Target, a low molecular weight protein-tyrosine phosphatase from an unclassified Hydrogenobaculum: MKIGFVCDKHSNRSIIAQALALKMLKELGLKAEVYSASLEPDQEIDVSVLKLLEEKGLNTANVKNNALEDIPYEELDVLIVICDKLDKTCPYIISHERRETWLVEEPYPLTREELKKTIDKIERFLKDLFRYDKLSK

Starting design, an 87-residue minibinder: MSFFFEEEELVEEIEVERETKKGNTLTARLRIYETEEGYIGRVRVKRDGVEVDRLASELGPFDTKEEAKEKALEAIEEFFENYAAAQ

Modelled complex:
Amino acid sequence: MKIGFVCDKHSNRSIIAQALALKMLKELGLKAEVYSASLEPDQEIDVSVLKLLEEKGLNTANVKNNALEDIPYEELDVLIVICDKLDKTCPYIISHERRETWLVEEPYPLTREELKKTIDKIERFLKDLFRYDKLSK
Amino acid sequence: MSFFFEEEELVEEIEVERETKKGNTLTARLRIYETEEGYIGRVRVKRDGVEVDRLASELGPFDTKEEAKEKALEAIEEFFENYAAAQ
């Protein structure tokens, strides 16, 4: 199974979602390939994001600021689009049979406090996603 | 498998439907959870029951279940209006 998280802008929310999803899937004993990308990725991943993920015990070794074309988006079984808010473009510019949209604000500024709010929110969305078995139908 | 969910308790679940002018059915599922920090509302919206354009949103935390429910239902109505206008 292939799961992709794609942000509308920046890389932070999708990277956080990927890292948290990988940990949760491992703890659940589920096998999946997890990707992250952005329609407008950052040039670099901020060290504060990586540090906080590491403090939470998350693996950051393979974290990358991918563009959509850098991941196998046509092969994804599940697509999660992460938007600040609904508008004419988000989530609608990425078509997929099994698209789910999460409303999560871009963490700004990249302080510990704002990043923790984002992590906690994404973790709650992931718990709901995996608890109700959306990935297996 | 309780290791994720021991910190949240589902205390209410509500389903709301709206038909669009084009005949699509929007279904919103609101779940209200009690946490140590207060009450949170999680909203999921489906178009025509199953397949596409699911939306998830989270509201809170709020001090009371009643506030969480009120705010979440307001957000659902706003979403339905915006979605219907975009169709």
């Amino acid at each position: 199974m292939k799961i992709g998280f794609v942000c509308d802008k920046h890389s932070n929310r999708s990277i956080i979602a990927q890292a948290l999803a990988l940990k949760m899937l491992k703890e659940l004993g589920l096998k999946a390939e997890v990707y992250s990308a952005s329609l407008e990725p950052d040039q670099e991943i901020d060290v504060s994001v990586l540090k906080l993920l590491e403090e939470k015990g998350l693996n950051t070794a393979n974290v990358k600021n991918n563009a959509l074309e850098d991941i196998p988006y046509e092969e994804l079984d599940v697509l999660i689009v992460i938007c600040d808010k609904l508008d004419k473009t988000c989530p609608y510019i990425i078509s997929h049979e099994r698209r789910e949209t999460w409303l999560v604000e871009e963490p700004y500024p990249l302080t510990r406090e704002e990043l923790k709010k984002t992590i906690d929110k994404i973790e709650r969305f992931l718990k709901d996603l995996f608890r109700y078995d959306k990935l297996s139908k | 498998m309780s290791f994720f969910f021991e910190e949240e308790e589902l205390v209410e679940e509500i389903e709301v439907e709206r038909e669009t002018k084009k005949g699509n059915t929007l279904t919103a599922r609101l779940r209200i959870y009690e946490t140590e920090e207060g009450y949170i509302g999680r909203v999921r919206v489906k178009r025509d029951g199953v397949e596409v354009d699911r939306l998830a949103s989270e509201l809170g935390p709020f001090d009371t279940k009643e506030e969480a429910k009120e705010k979440a239902l307001e957000a659902i109505e706003e979403f339905f209006e915006n979605y219907a206008a975009a169709q």

The site centred on the target strand from Arg99 to Leu103. It also took in the target's Leu86 and Tyr92, a largely charged helix and loop from Lys121 onward, and a helical patch at Met24, Glu27 and Leu28. All structures and outcomes here were computed by a prediction model, and none was measured. The starting design, which had no reliable placement on the target, served as the first lead.

## Trial 1: Loops and strand 4

F5Y, E7I, V52I and S57D together ranked lower than the start and were dropped. Three changes lay in binder loops, where one acid was removed and another added, and V52I lay in strand 4. Neither design docked convincingly, so contacts could not explain the difference.

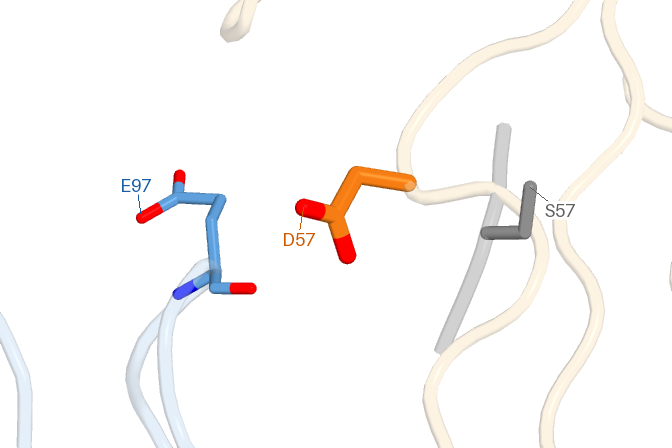
S57D near target Glu97, with the old binder laid onto the new pose, the old side chain gray, the new one orange and the target's residues blue. Only one of the repeated predictions is pictured each time, with dashes for its possible hydrogen bonds; some don't hold up in repeat predictions, and the text doesn't count them.

## Trial 2: Two alanines

A56S and A75F were predicted to strengthen binding, and the variant became the current lead. The binder now took a defined position. In strand 4, Ser56 hydrogen-bonded to target Glu100, paired its backbone with Thr101 and Leu103, and rested against Phe125. In helix 1, Phe75 met target Leu103. A small polar residue at the strand pairing and a larger hydrophobic one nearby were both plausible gains, but their effects could not be separated.

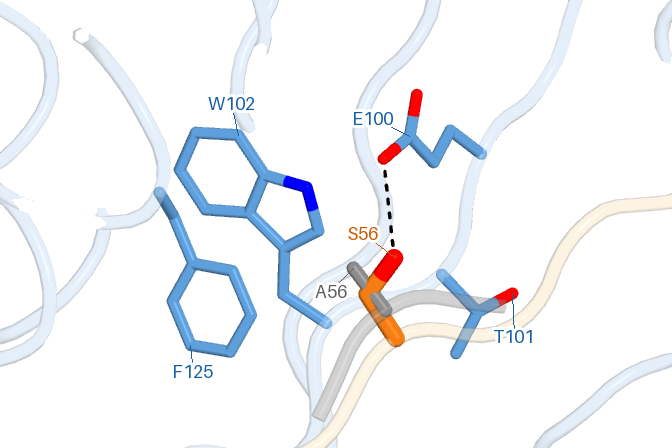
A56S with target Glu100, Thr101, Trp102 and Phe125.

## Trial 3: Charges around the sheet

With R44H, D53N, S57E and E58R, the binder was predicted to bind far worse, and it lost its defined position. In the current lead, Arg44 and Glu58 formed salt bridges with target Asp128 and Arg124 respectively, Ser57 lay against target Leu103, and Asp53 grazed target Arg99. The changes probably broke both bridges and set a positive charge against Arg124.

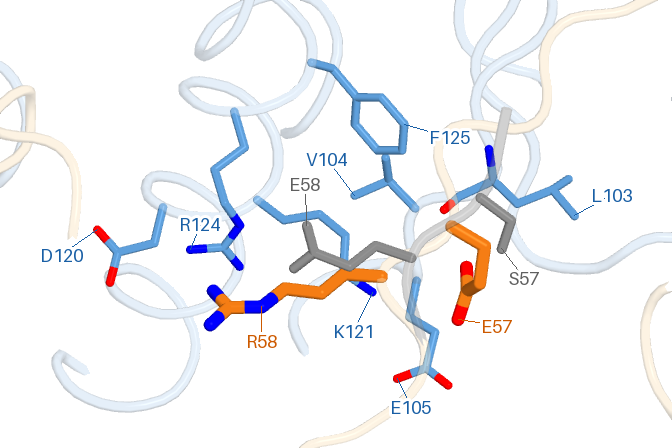
E58R and S57E laid onto the earlier pose, near target Leu103, Lys121, Arg124 and Phe125.

## Trial 4: The N-terminal loop

F5Y and E8L were expected to hurt. Binder Phe5 had leaned on target Lys127, while Glu8 had only brushed target Arg124. Losing an acid near these basic residues may have mattered, but the variant could not be placed reliably enough to tell.

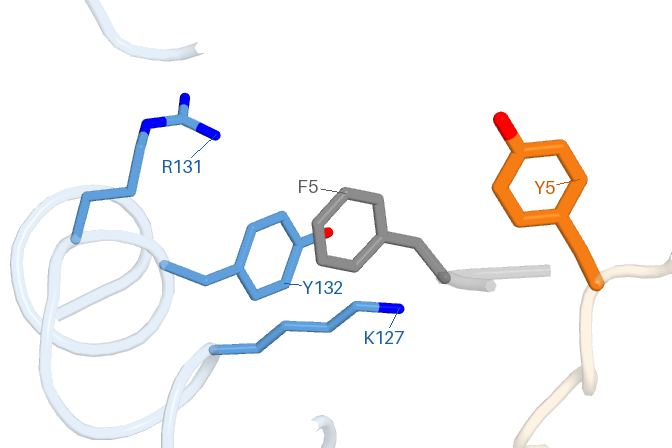
F5Y laid onto the earlier pose, beside target Lys127, Arg131 and Tyr132.

## Trial 5: Loop, strand 3 and helix

The combination of F4M, F5I, I40V and E78A ranked far lower and had no dependable docking. Apart from Phe5 on target Lys127, the replaced residues had made only glancing contacts: Phe4 with target Glu123 and Lys127, Ile40 with Arg124, and Glu78 with Leu86. Losing two aromatic rings may have contributed, though such light contacts did not account for so large a drop.

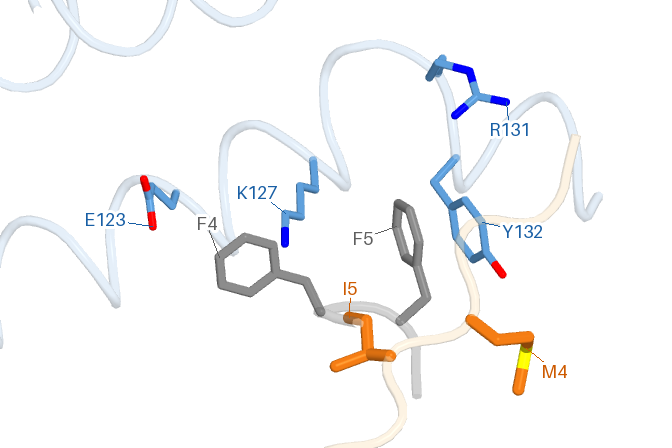
F4M and F5I laid onto the earlier pose, with target Glu123, Lys127, Arg131 and Tyr132.

## Trial 6: Positions 54 and 78

R54D and E78F were predicted to weaken binding, and the binder's placement became uncertain. Its Arg54 had lain against target Glu100 while pairing with the backbone of Thr101, so an aspartate there may have been repelled by Glu100. Binder Glu78 had had only a marginal contact with target Leu86 to lose.

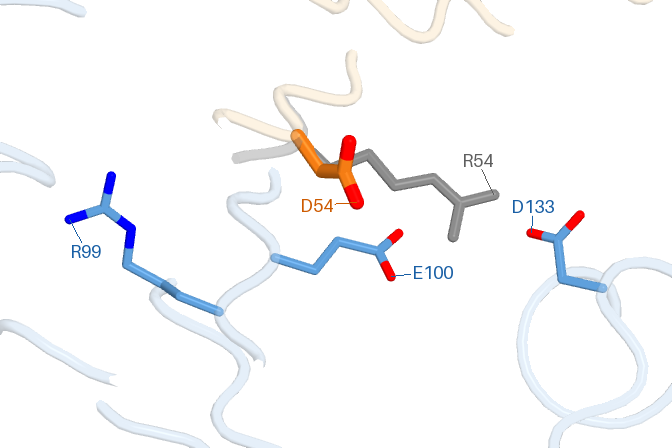
R54D with target Arg99, Glu100 and Asp133.

## Trial 7: The N-terminus and position 79

M1S, F3L, F4Y and F79Y were predicted to bind far better and were all carried forward. Where Phe4 had skimmed the surface, Tyr4 settled against target Met24, Leu28, Lys127 and Arg131. In the helix, Tyr79 kept the contact with target Leu86 and added Tyr92. Positions 1 and 3 made no consistent contact before or after.

The binder also shifted. Its Asp53 now lay against target Arg99 and hydrogen-bonded to the side chain and backbone of Thr101, and its Arg42 moved away from the like charge of target Arg124. Binder Phe5 and Leu55 lost their contacts with target Lys127 and Leu103. The tyrosines' wider packing and the new strand contacts probably outweighed those losses, though no change was tested alone.

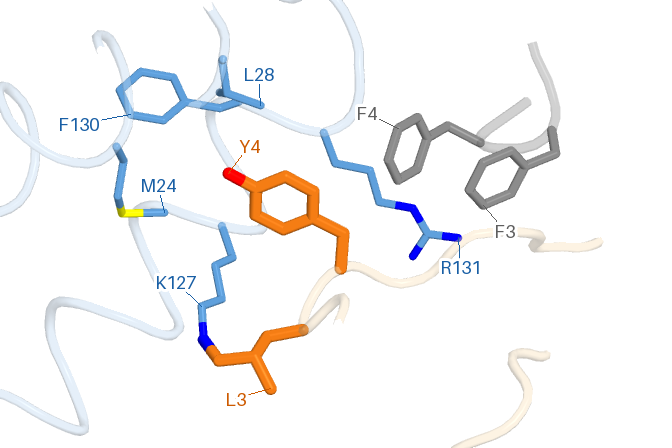
F4Y and F3L, with the old binder laid onto the new pose, near target Met24, Leu28, Lys127, Phe130 and Arg131.

## Trial 8: Loop charges and position 54

E6I, E8L, R54Q and S57E were expected to hurt badly. Binder Glu8 had formed a salt bridge with target Arg131 and a hydrogen bond with Tyr132, neither of which a leucine side chain could supply. The backbone hydrogen bond at position 6 moved from target Arg131 to Lys127, and Gln54 lost the pairing with target Arg99. Glu57 gained a salt bridge with target Lys121, but the binder shifted and Asp53 lost its hydrogen bonds to target Thr101. The lost polar contacts apparently counted for more.

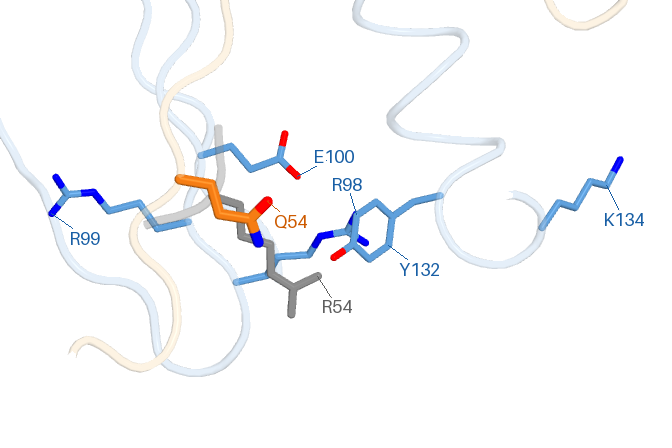
R54Q with target Arg98, Arg99, Glu100, Tyr132 and Lys134.

## Trial 9: Positions 52 and 83

V52I and Y83L ranked higher and entered the current lead. In strand 4, Ile52 grazed target His96 as well as Arg99. In the helix, Leu83 touched target Tyr92 more lightly than the tyrosine had. These contacts did not explain the gain.

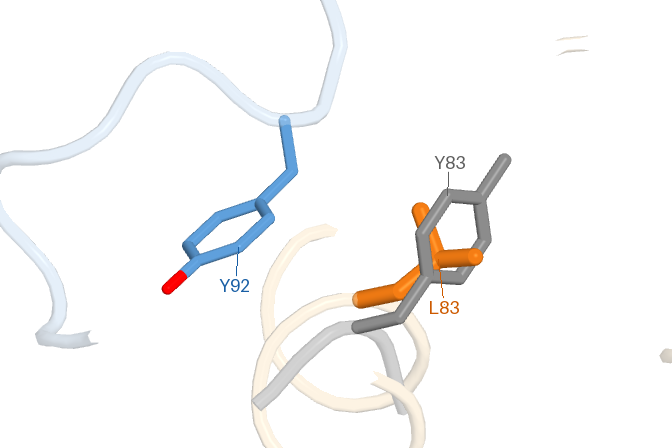
Y83L beside target Tyr92.

## Trial 10: Two acids

D53T and E58I were predicted to weaken binding sharply, leaving no well-defined complex. Binder Asp53 had combined a salt bridge to target Arg99 with hydrogen bonds to Thr101, while Glu58 had bridged to target Lys121 and lain against Leu103. Neutralizing both probably removed a charged anchor from each end of the paired strand.

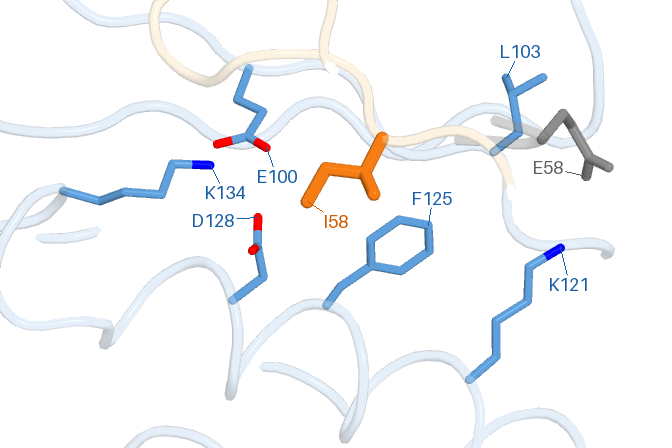
E58I laid onto the earlier pose, near target Leu103, Lys121 and Phe125.

## Trial 11: The N-terminal loop and strand 4

The variant carrying S2R, E8N, R54F and S56G ranked far lower. Asn8 hydrogen-bonded to target Tyr132 but gave up the salt bridge with Arg131, and Gly56 lacked the hydroxyl that had bonded to target Glu100. Phe54 kept the backbone pairing but offered Glu100 no positive charge, and Arg2 found no regular partner. Elsewhere, binder Tyr4 lost target Met24, and contacts around target Tyr92 were rearranged. Several losses probably added up.

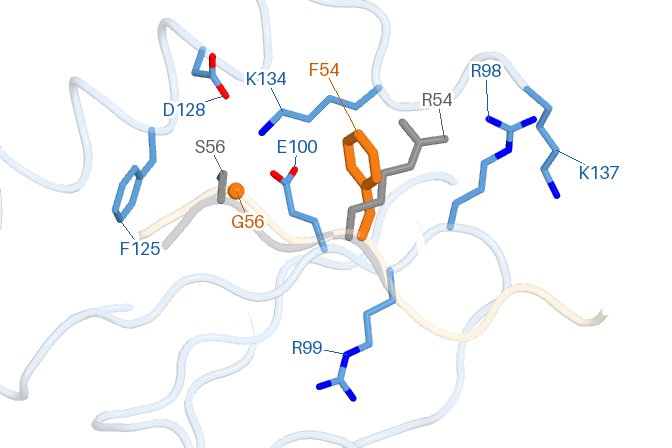
R54F and S56G with target Arg98, Arg99, Glu100, Phe125 and Lys134.

## Trial 12: Position 58 and the helix face

E58N, E78Y, Y79I and L83V were predicted to bind far worse, with no trustworthy placement. E58N removed the charge that had paired with target Lys121. The other changes remade the helix face, where Glu78 and Tyr79 had covered target Leu86, and Tyr79 and, lightly, Leu83 had met target Tyr92. Isoleucine and valine, being branched near the backbone, may also have suited the helix poorly.

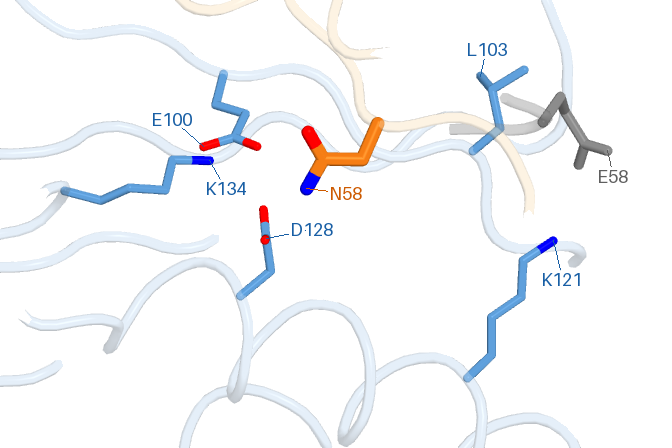
E58N laid onto the earlier pose, near target Glu100, Leu103 and Lys121.

## Trial 13: Positions 53 and 79

A large loss of binding was predicted for D53M with Y79F, and the docking became unreliable. Methionine could not reproduce the bonds from Asp53 to target Arg99 and Thr101, which offered a likely explanation. However, the hydroxyl removed from binder Tyr79, whose side chain had lain on target Leu86 and Tyr92, could also have mattered.

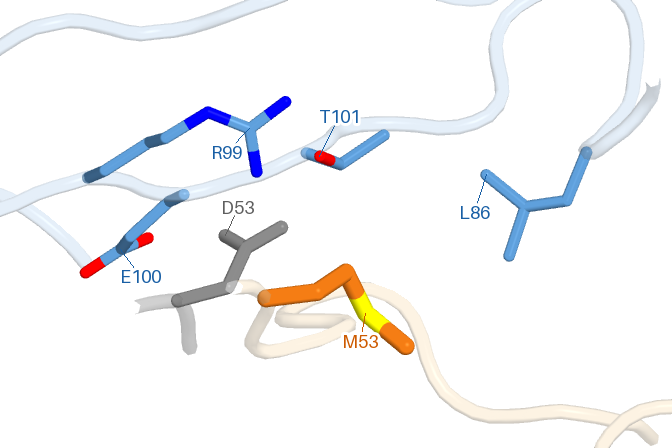
D53M with target Leu86, Arg99, Glu100 and Thr101.

## Trial 14: Three reversions and position 7

Y4F, E7N, S56A and F75A ranked lower than the current lead. Phe4 lay on target Lys127 and Arg131 but no longer reached Met24, Leu28 or Phe130. Ala56 paired with the backbone of target Thr101 but lost the hydrogen bond to Glu100. Ala75 only grazed target Leu86, where phenylalanine had covered both Leu86 and Leu103. Position 7 stayed off the interface, so reduced hydrophobic packing and the lost hydrogen bond were the likelier causes.

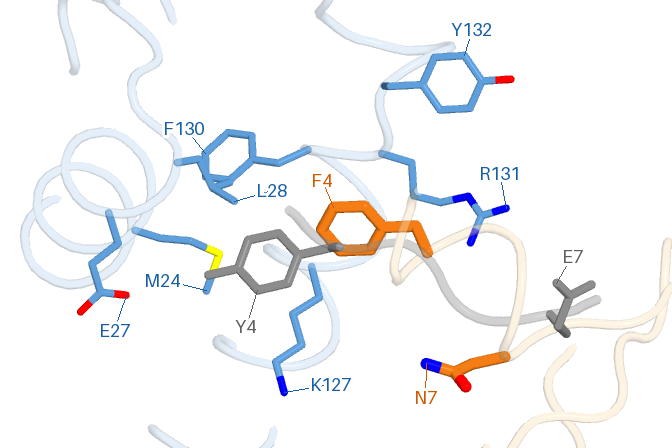
Y4F and E7N with target Met24, Leu28, Lys127, Phe130 and Arg131.

## Trial 15: Prolines and loop charges

E6K, L55P, G60D and A85P were expected to help, and all were kept. Asp60 reached target Arg124, placing an acid by a basic residue where glycine had made no lasting contact. Pro55 grazed target Thr101 as leucine had, Pro85 stayed clear of the target, and position 6 lost its backbone bond to target Arg131. Binder Ser56 regained backbone pairing with target Thr101 and Leu103, and Ser2 bonded to the backbone of target Phe130. Better strand pairing may have contributed, but it could not be traced to one change.

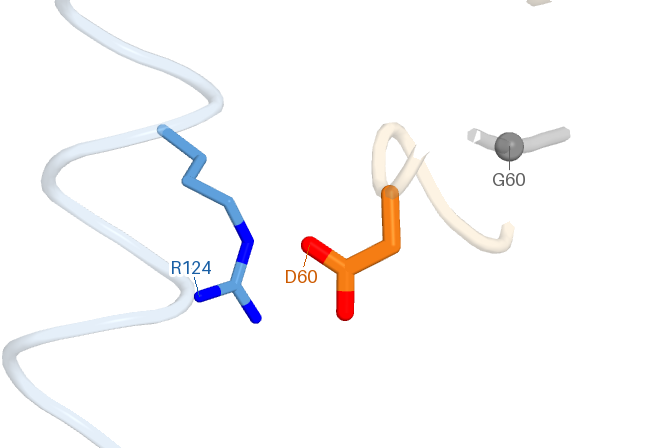
G60D beside target Arg124, with the old binder laid onto the new pose.

## Trial 16: Around strand 4 and position 84

D53F, S56E, E58T and A84F were predicted to weaken binding greatly, and no clear binding mode remained. The changes removed the acids that had bridged to target Arg99 and Arg124. Glu56 also put a longer, negative side chain where serine had fitted against target Phe125, near Glu100, possibly causing crowding and repulsion. Binder Ala84 had made no consistent contact.

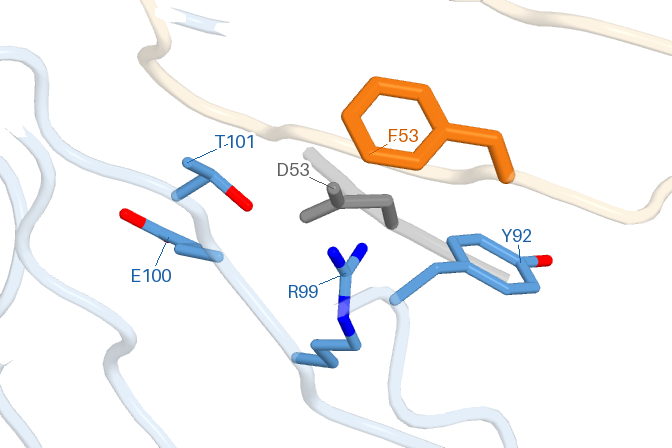
D53F with target Tyr92, Arg99, Glu100 and Thr101.

## The best design and what the target favored

The best design came from trial 15 and combined the changes of trials 2, 7, 9 and 15. It ranked far higher than the start and had a confidently predicted interface.

Its sequence: SSLYFKEEELVEEIEVERETKKGNTLTARLRIYETEEGYIGRVRVKRDGVEIDRPSSELDPFDTKEEAKEKALEFIEEYFENLAPAQ

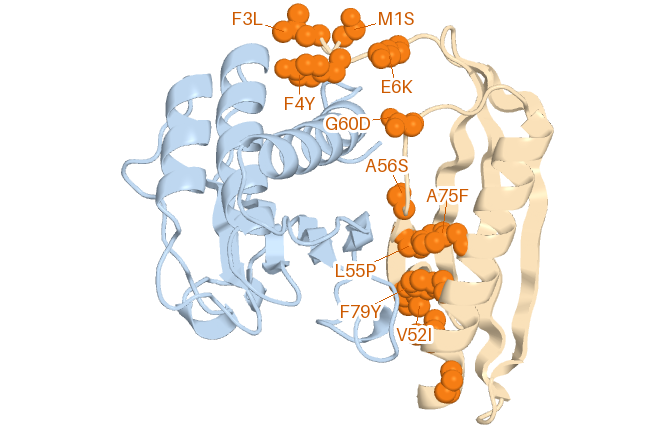
The whole final complex, with the target pale blue, the binder pale orange and the side chains that differ from the start as orange spheres.

The predictions favored a binder strand paired with target Arg99 to Leu103 and flanked by acids: Asp53 for target Arg99 and Thr101, and Glu58 for target Lys121 or Arg124. Between them, they favored Arg54 beside target Glu100 and a small serine at 56 against target Phe125.

On either side, they favored aromatic and hydrophobic packing. Binder Tyr4 lay on target Met24, Leu28 and Phe130 and hydrogen-bonded to Glu27. On the binder helix, Phe75 covered target Leu86 and Leu103, Tyr79 met Leu86, and Leu83 met Tyr92.

Because every trial combined changes, these preferences remained inferences. The predictions argued against neutralizing binder positions 8, 53 or 58, replacing Arg54 or Ser56, putting an acid at 57, or removing the aromatic rings at 75 and 79.